The starting design is a 125-residue nanobody directed at a DUF930 domain-containing protein from Microbulbifer. All structures and binding effects described here are model predictions, not experimental findings.

Target sequence: MLHAPTAVVRFSLPLLAVLALSAWTRAADETVGEPQLSAAQTKVVEEQIAGLKSAEGRQLASKWSNAKKVAEVMCQPLALETLRARVPGTDRVFLGTEDQGTLTLSSNRLLSGRGELRLGNDWREFLFDCHLDPDTGKATAFRVTFEER

Starting nanobody: QVQLVETGGGLVQAGGSLRLSCAASGRTFSKYNIAWFRQAPGTEREFVALIFRRGETVYADSVKGRFVISRDNDKNMAYLQMNSLKSEDTAIYYCGALRSGFQLYILEPSEFDYWGQGTQVTVSS

Modelled complex:
């Protein structure tokens, strides 16, 4: 018998957003049980999302988990800087994928996950840790480990 | 590398329909998000529709309910079914590809990795 009685209805639906505040998200969505962001971190995230040009882009980003918001808003600039230094010629960096479990926010001080970089026509996967400062809403360090090819 | 070629544009009367195709070549089409943008003379490229690699879709408000984006990863194709066409839909339509994942600026044309050459759609009254 199901442990999570309505998990099949699974809660990515806007209709249930009020009723299912984080309780009915998909198992790998990380929305349920995610660490709370600090006030400073929330402000940085909300300001960046509000600054997107398109209404559709703002709507997409507003639905992200905290892990994805932190990845895109706080970690991405430092990730790009770090990977350009490690792998000269890097022109794209992606943190996380659409696959479940590729981003984990373990506290408001640490995001870990899997990413990819682009170098010319080649793509290389990596693992990362992104350290965060809850007082400033910034990333303070980005560390990369490359997996064997 | 992904090379993209759009087809299916043409002249159509208001209220009519067209189906645009975006044929992709190269490896790993299934790892790309695919979008349609359009550009009328004297304007910037405007977002029309996006389909994520796993099938979720996003539409500009101006086309919701009239346009349907879809993809066929086995054939390396994406499609834009355009119904109830209006004169303001007249534009060159471009398909673009953006490598996997959700990104903060995913609906910005500058963030797309590859573009086709475009296909003209002209809607007459």
């Amino acid at each position: 018998m199901l442990h999570a009685p309505t998990a099949v209805v699974r809660f990515s639906l806007p209709l249930l957003a009020v009723l299912a505040l984080s309780a009915w998200t998909r198992a790998a969505d990380e929305t349920v049980g995610e660490p709370q962001l600090s006030a400073a971190q929330t402000k940085v995230v909300e300001e960046q999302i509000a600054g997107l040009k398109s209404a559709e882009g703002r709507q997409l980003a507003s639905k992200w988990s905290n892990a994805k918001k932190v990845a895109e808003v706080m970690c991405q600039p430092l990730a790009l800087e770090t990977l350009r230094a490690r792998v000269p010629g890097t022109d794209r960096v992606f943190l996380g994928t659409e696959d479940q479990g590729t981003l984990t926010l373990s506290s408001n001080r640490l995001l870990s996950g899997r990413g990819e970089l682009r170098l010319g026509n080649d793509w290389r996967e990596f693992l990362f840790d992104c350290h965060l400062d809850p007082d400033t809403g910034k990333a303070t360090a980005f560390r990369v480990t490359f997996e064997e090819r | 590398q992904v090379q993209l070629v759009e087809t299916g544009g043409g002249l159509v009367q208001a209220g009519g329909s067209l189906r645009l195709s975006c044929a992709a070549s190269g490896r790993t089409f299934s790892k790309y998000n695919i979008a349609w943008f359009r550009q009328a003379p004297g304007t910037e490229r405007e977002f029309v529709a996006l389909i994520f690699r796993r099938g979720e879709t996003v539409y500009a408000d101006s086309v919701k309910g009239r346009f349907v984006i879809s993809r066929d990863n086995d054939k390396n194709m994406a499609y834009l079914q355009m119904n109830s066409l209006k004169s303001e839909d007249t534009a060159i339509y471009y398909c673009g590809a953006l490598r996997s994942g959700f990104q903060l600026y995913i609906l910005e044309p500058s963030e797309f990795d590859y573009w086709g050459q475009g296909t003209q759609v002209t809607v007459s009254s």

Numbering runs sequentially along each chain, without an antibody scheme. CDR3 makes most of the contact, lying across the target's Leu52, Trp64, Val73 and Phe94 and forming salt bridges with target Arg92, Glu116 and Arg118. CDR2 meets the target's helical Leu60 and its acidic loop residues Glu98 and Asp99. Each round tests a swap or pair of swaps against the baseline, the best design so far.

## Round 1: L107N

Leu107 in CDR3 rests against target Glu56 and Gly57. With asparagine here, the modelled interface deteriorates. Asn107 hydrogen-bonds to target Ser54 instead, and binder Leu104 loses its backbone hydrogen bond to target Glu72. The new polar contact probably cannot replace leucine's fit against the helix.

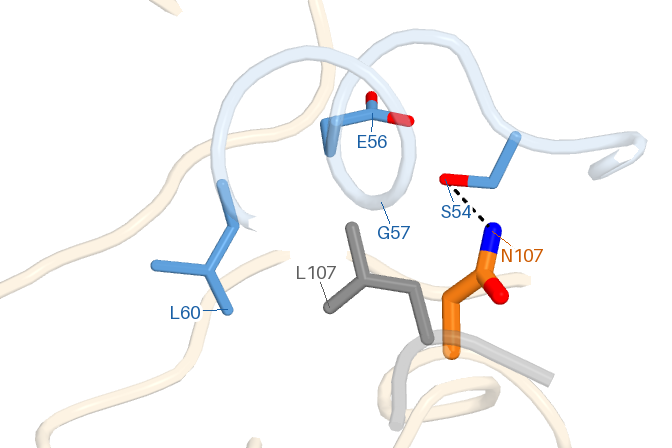
L107N near target Ser54, Glu56, Gly57 and Leu60, with the old side chain gray, the new one orange and target residues blue. Only one of the repeated predictions is pictured each time, with dashes for its possible hydrogen bonds; the description keeps to bonds found in a majority of the models.

## Round 2: F52G/F102N

Phe52 in CDR2 covers target Leu60, while Phe102 in CDR3 contacts target Trp64 and Glu98 and hydrogen-bonds through its backbone to Lys68. The modelled interface deteriorates sharply, and no reliable pose emerges. Losing both rings likely removes much buried surface, though neither swap can be blamed individually.

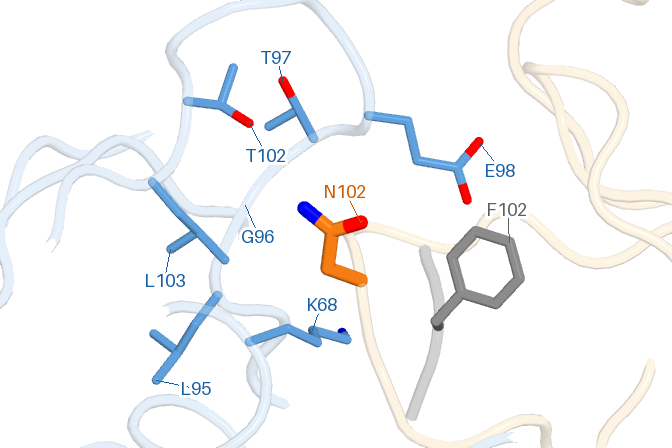
F102N with target Lys68 and the stretch from Leu95 to Glu98.

## Round 3: L107P

Proline replaces the Leu107 that lies on target Glu56 and Gly57. A severe deterioration follows, with the model unable to place the nanobody confidently. Proline lacks leucine's reach and restricts the backbone, which may distort CDR3.

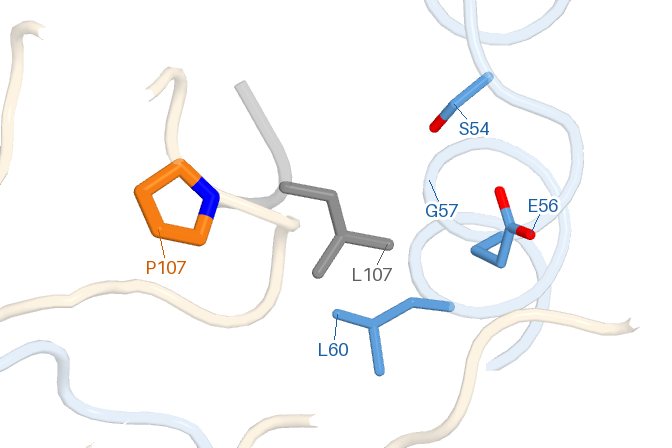
L107P beside target Ser54, Glu56, Gly57 and Leu60.

## Round 4: Y32R

Tyr32 in CDR1 only grazes target Trp123. Arginine makes the modelled interface deteriorate greatly, leaving the binding pose uncertain. So slight a contact does not explain this; the ring may support the nanobody's own loops.

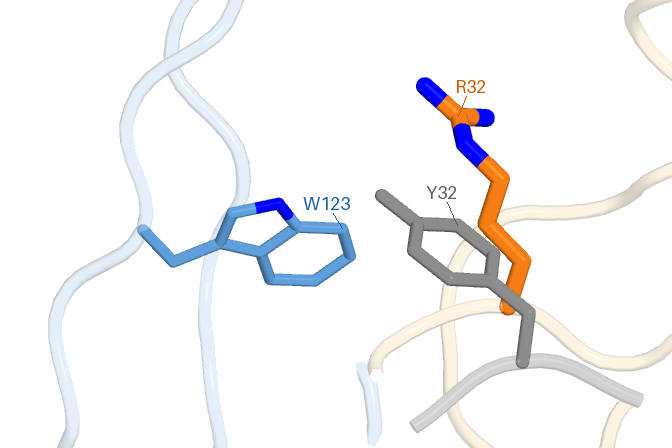
Y32R next to target Trp123.

## Round 5: E108F

Glu108 in CDR3 lies against target Lys53. The modelled interface deteriorates when it becomes phenylalanine. The ring still touches Lys53, but binder Leu107 slips off target Gly57, and hydrogen bonds from binder Gln1 to target Asn121 and binder Leu104 to target Glu72 disappear. An acid plausibly suits the neighbouring lysine better than a bulky ring does.

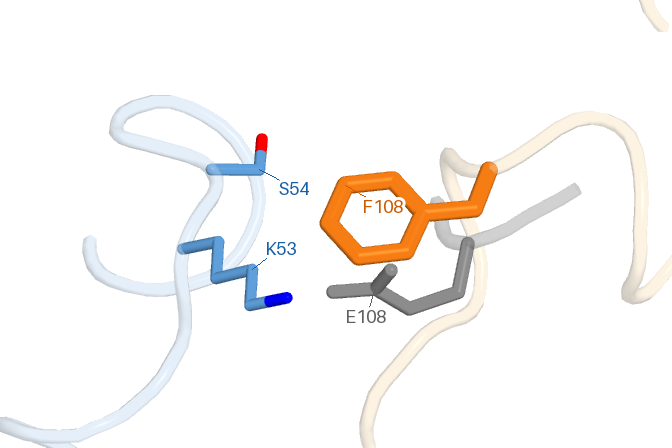
E108F with target Lys53 and Ser54.

## Round 6: S100N

Ser100 in CDR3 hydrogen-bonds to target Glu116. Asparagine improves the modelled interface, and S100N enters the baseline. Asn100 gives up that bond to lie on target Phe94, while binder Gly101 gains a backbone hydrogen bond to target Glu98. The larger side chain seems to seat this part of the loop more snugly.

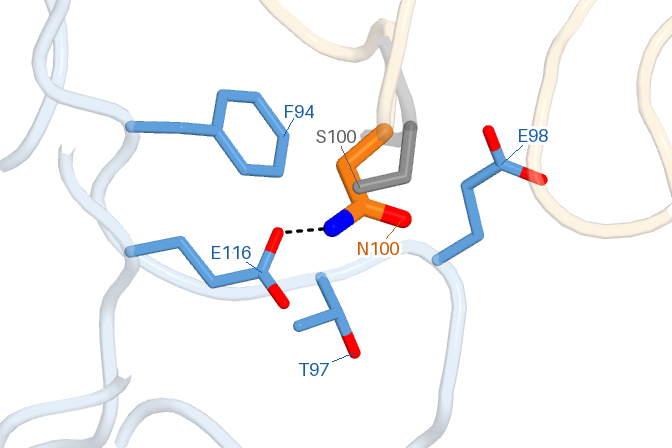
S100N among target Phe94, Thr97, Glu98 and Glu116.

## Round 7: R99H

Arg99 in CDR3 forms a salt bridge with target Glu116 and leans on Trp123. On changing it to histidine, the modelled interface deteriorates. His99 contacts and hydrogen-bonds to Trp123 but has no link to Glu116. Leaving that acid without a partner is a likely cost.

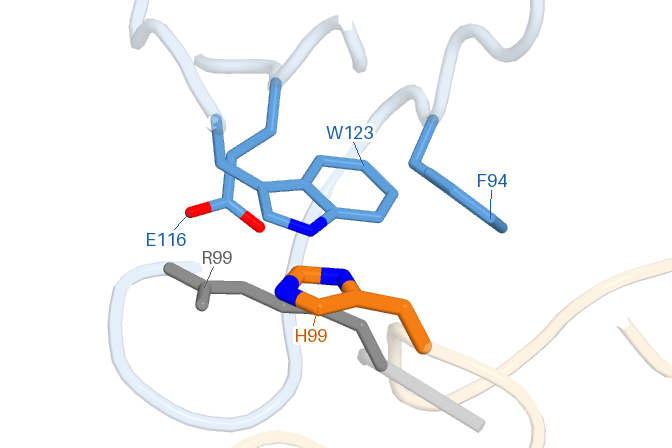
R99H near target Phe94, Glu116 and Trp123.

## Round 8: Y59N

Tyr59 in CDR2 makes only glancing contact with target Glu56. Asparagine leaves the modelled interface essentially unchanged, so the baseline stands. Asn59 is just as peripheral, suggesting that the ring contributes little.

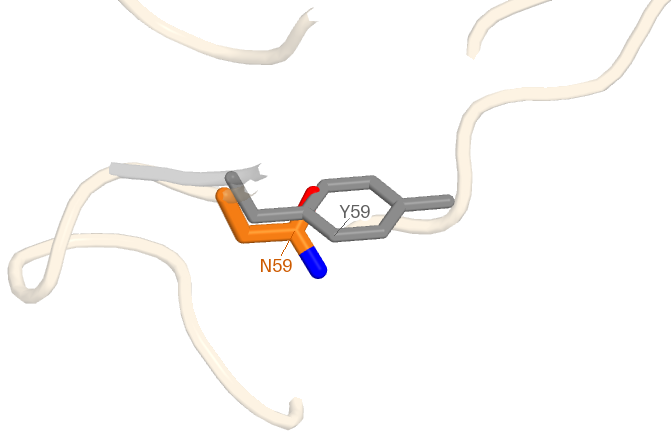
Y59N, with no target residue close enough to be drawn.

## Round 9: Q103I

Gln103 in CDR3 sits on target Phe94. With isoleucine the modelled interface improves, and the swap is kept. Ile103 touches both Phe94 and target Glu72, and binder Leu98 regains contact with Phe94. A branched nonpolar side chain probably covers this aromatic patch better than an amide.

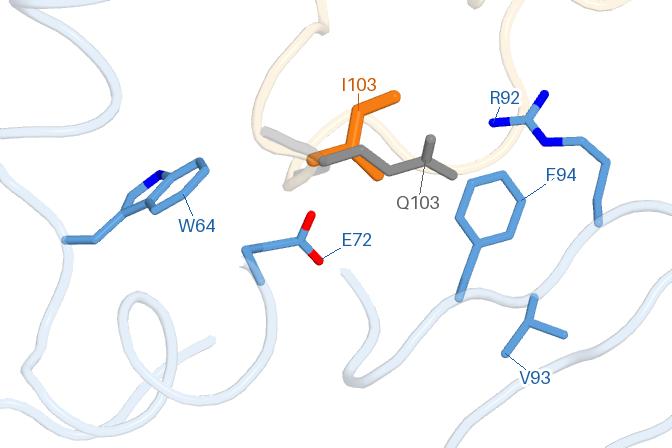
Q103I with target Trp64, Glu72, Arg92, Val93 and Phe94.

## Round 10: R99P

Here Arg99 touches target Phe94 and Trp123 and pairs with Glu116. Proline causes the modelled interface to deteriorate. Pro99 keeps both aromatic contacts but cannot bond to Glu116, and binder Leu98 leaves Phe94. Packing alone appears insufficient, and the stiffer backbone may add to the cost.

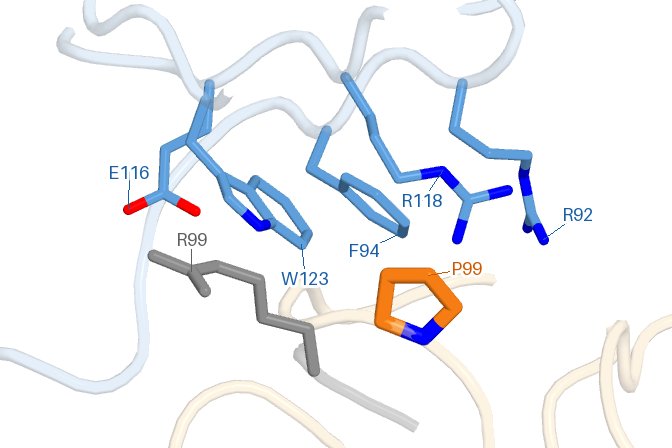
R99P among target Arg92, Phe94, Glu116, Arg118 and Trp123.

## Round 11: L107R

Leu107, still against target Glu56 and Gly57, becomes arginine. The modelled interface deteriorates drastically and yields no trustworthy pose. Although Glu56 offers an opposite charge, the asparagine, proline and arginine results together suggest that this spot needs leucine's shape and nonpolar character.

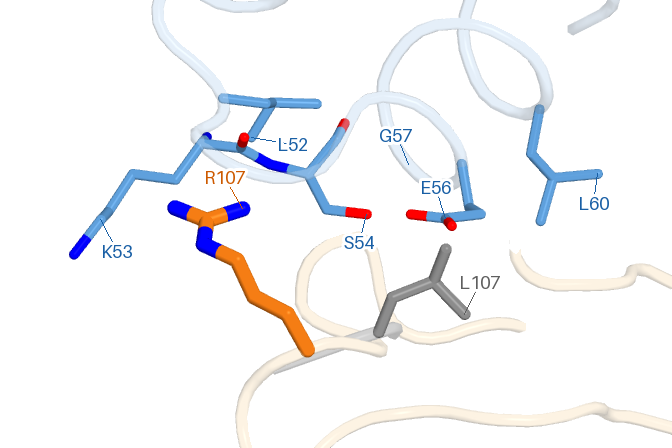
L107R near target Leu52, Lys53, Ser54, Glu56, Gly57 and Leu60.

## Round 12: V58T

Val58 in CDR2 contacts target Glu56 and Leu60. The modelled interface holds about level with threonine, which is not adopted. Thr58 merely brushes Leu60, so valine's packing here seems to count for little.

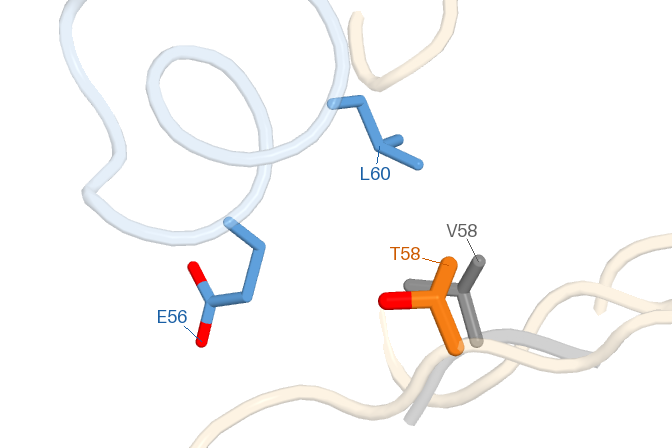
V58T beside target Glu56 and Leu60.

## Round 13: Y105L

Tyr105 in CDR3 lies on target Leu52. Leucine brings a large deterioration in the modelled interface. Leu105 hardly reaches Leu52, and the losses spread: binder Leu104 leaves target Gln48, binder Leu98 leaves target Phe94, and binder Gly101 no longer bonds to target Glu98. The broad ring probably steadies the whole loop.

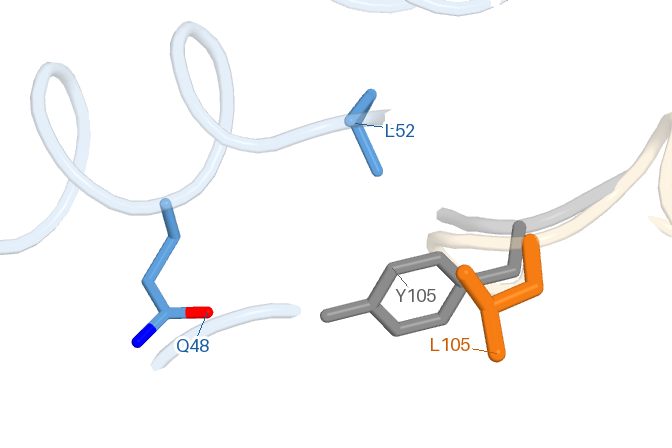
Y105L with target Gln48 and Leu52.

## Round 14: N33T/Y59K

Asn33 in CDR1 hydrogen-bonds to target Glu98, and Tyr59 in CDR2 skims target Glu56. Together the swaps improve the modelled interface, and both join the baseline. Thr33 keeps the bond to Glu98, while Lys59 remains marginal. Binder Arg53 trades its salt bridge with Glu98 for a backbone hydrogen bond, and binder Asn100 reaches target Thr97. A better fit along this target loop may help, as may positive charge near Glu56, but the swaps' contributions cannot be separated.

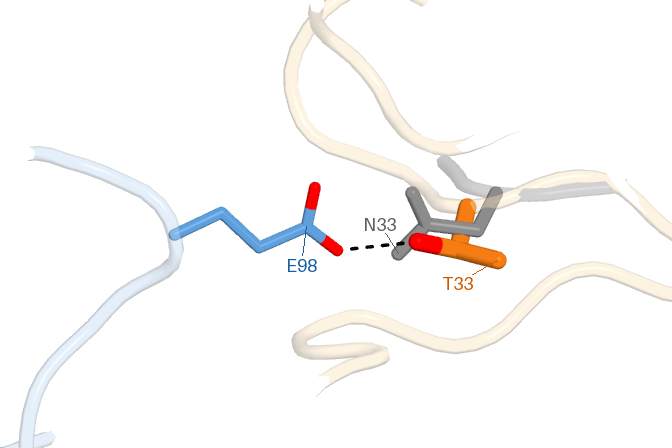
N33T next to target Glu98.

## Round 15: R99H

Histidine is tried on the current baseline, where Arg99 contacts target Phe94 and Trp123 and pairs with Glu116. The modelled interface barely changes, and arginine stays. His99 touches Trp123 and, unlike in round 7, hydrogen-bonds to Glu116. Other contacts shift too, but all the variants here fit the idea that a polar link to Glu116 matters.

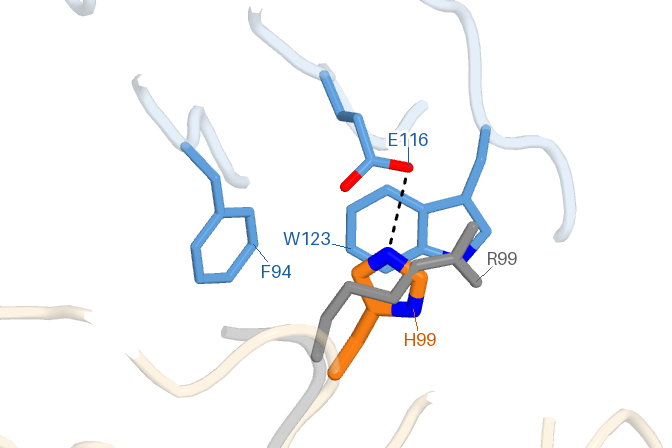
R99H with target Phe94, Glu116 and Trp123.

## Round 16: V58N

Asparagine takes the place of Val58, which touches target Glu56 and Leu60. The modelled interface neither improves nor deteriorates appreciably, and valine is retained. Asn58 contacts only Leu60. As with threonine, this edge position appears to tolerate a small polar residue.

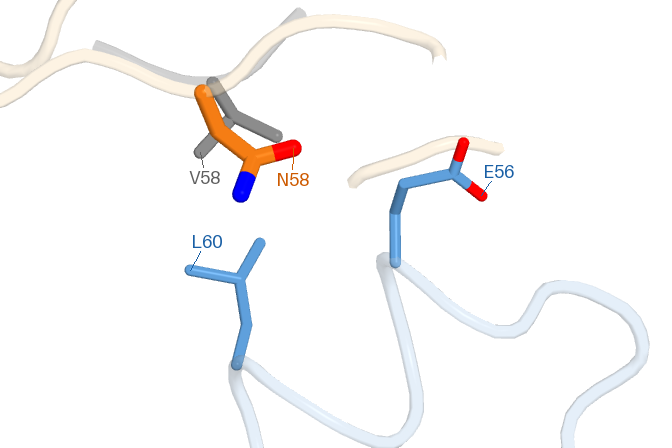
V58N near target Glu56 and Leu60.

## Round 17: I103G

Ile103 spans target Glu72 and Phe94. Reducing it to glycine makes the modelled interface deteriorate. Gly103 scarcely meets target Trp64 and Glu72, and binder Arg99 and Asn100 both come off Phe94. Asn100 gains a hydrogen bond to target Glu116, but this apparently cannot offset the lost packing.

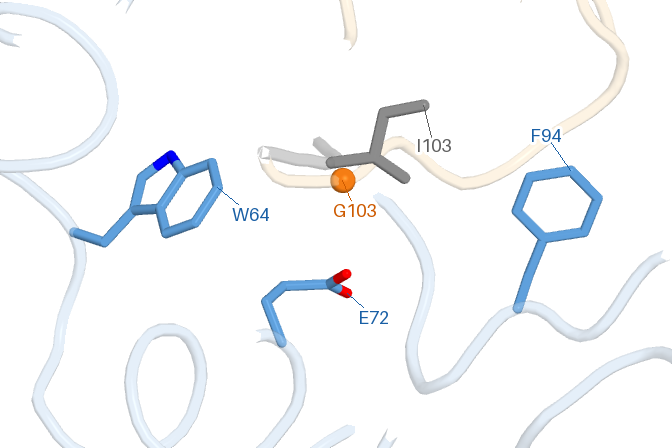
I103G with target Trp64, Glu72 and Phe94.

## The final design

The best design is the baseline from round 14, carrying N33T/Y59K/S100N/Q103I. Its modelled interface is confidently placed and greatly improved over the start.

Final nanobody: QVQLVETGGGLVQAGGSLRLSCAASGRTFSKYTIAWFRQAPGTEREFVALIFRRGETVKADSVKGRFVISRDNDKNMAYLQMNSLKSEDTAIYYCGALRNGFILYILEPSEFDYWGQGTQVTVSS

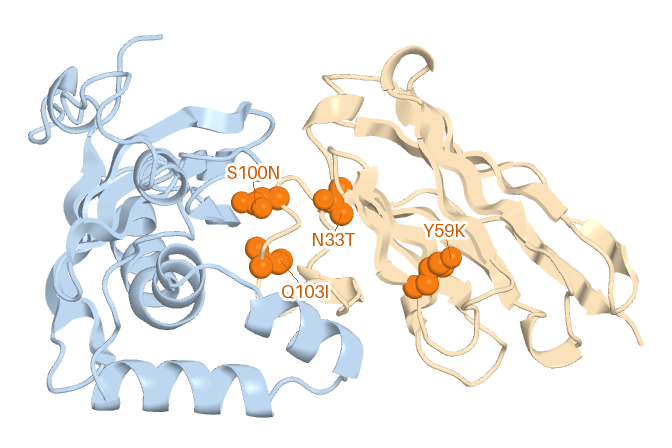
The whole final complex, with the target pale blue, the binder pale orange and side chains that differ from the start as orange spheres.

## What this target wants

The predictions favor a CDR3 that covers the target's nonpolar patches. Around target Phe94, that means a branched hydrophobic residue at binder position 103 and asparagine over serine at 100, alongside Leu98 and Arg99. Binder Leu104 and the aromatic Tyr105 cover target Leu52, and position 107 does best as leucine against the helix at target Glu56.

The favored polar contacts surround this core. Binder position 99 needs a side chain that can bond to target Glu116, most consistently arginine. In the final model, binder Thr33, Arg53 and Arg54 engage target Glu98 and Asp99, while binder Glu111 and Asp113 meet the basic patch of target Arg92 and Arg118. Binder positions 58 and 59 appear tolerant.

The predictions argue against proline at binder positions 99 or 107, asparagine or arginine at 107, glycine at 103, leucine at 105, phenylalanine at 108, and removing the rings at 52 and 102 together. They also favor keeping Tyr32 over arginine, however little it touches the target.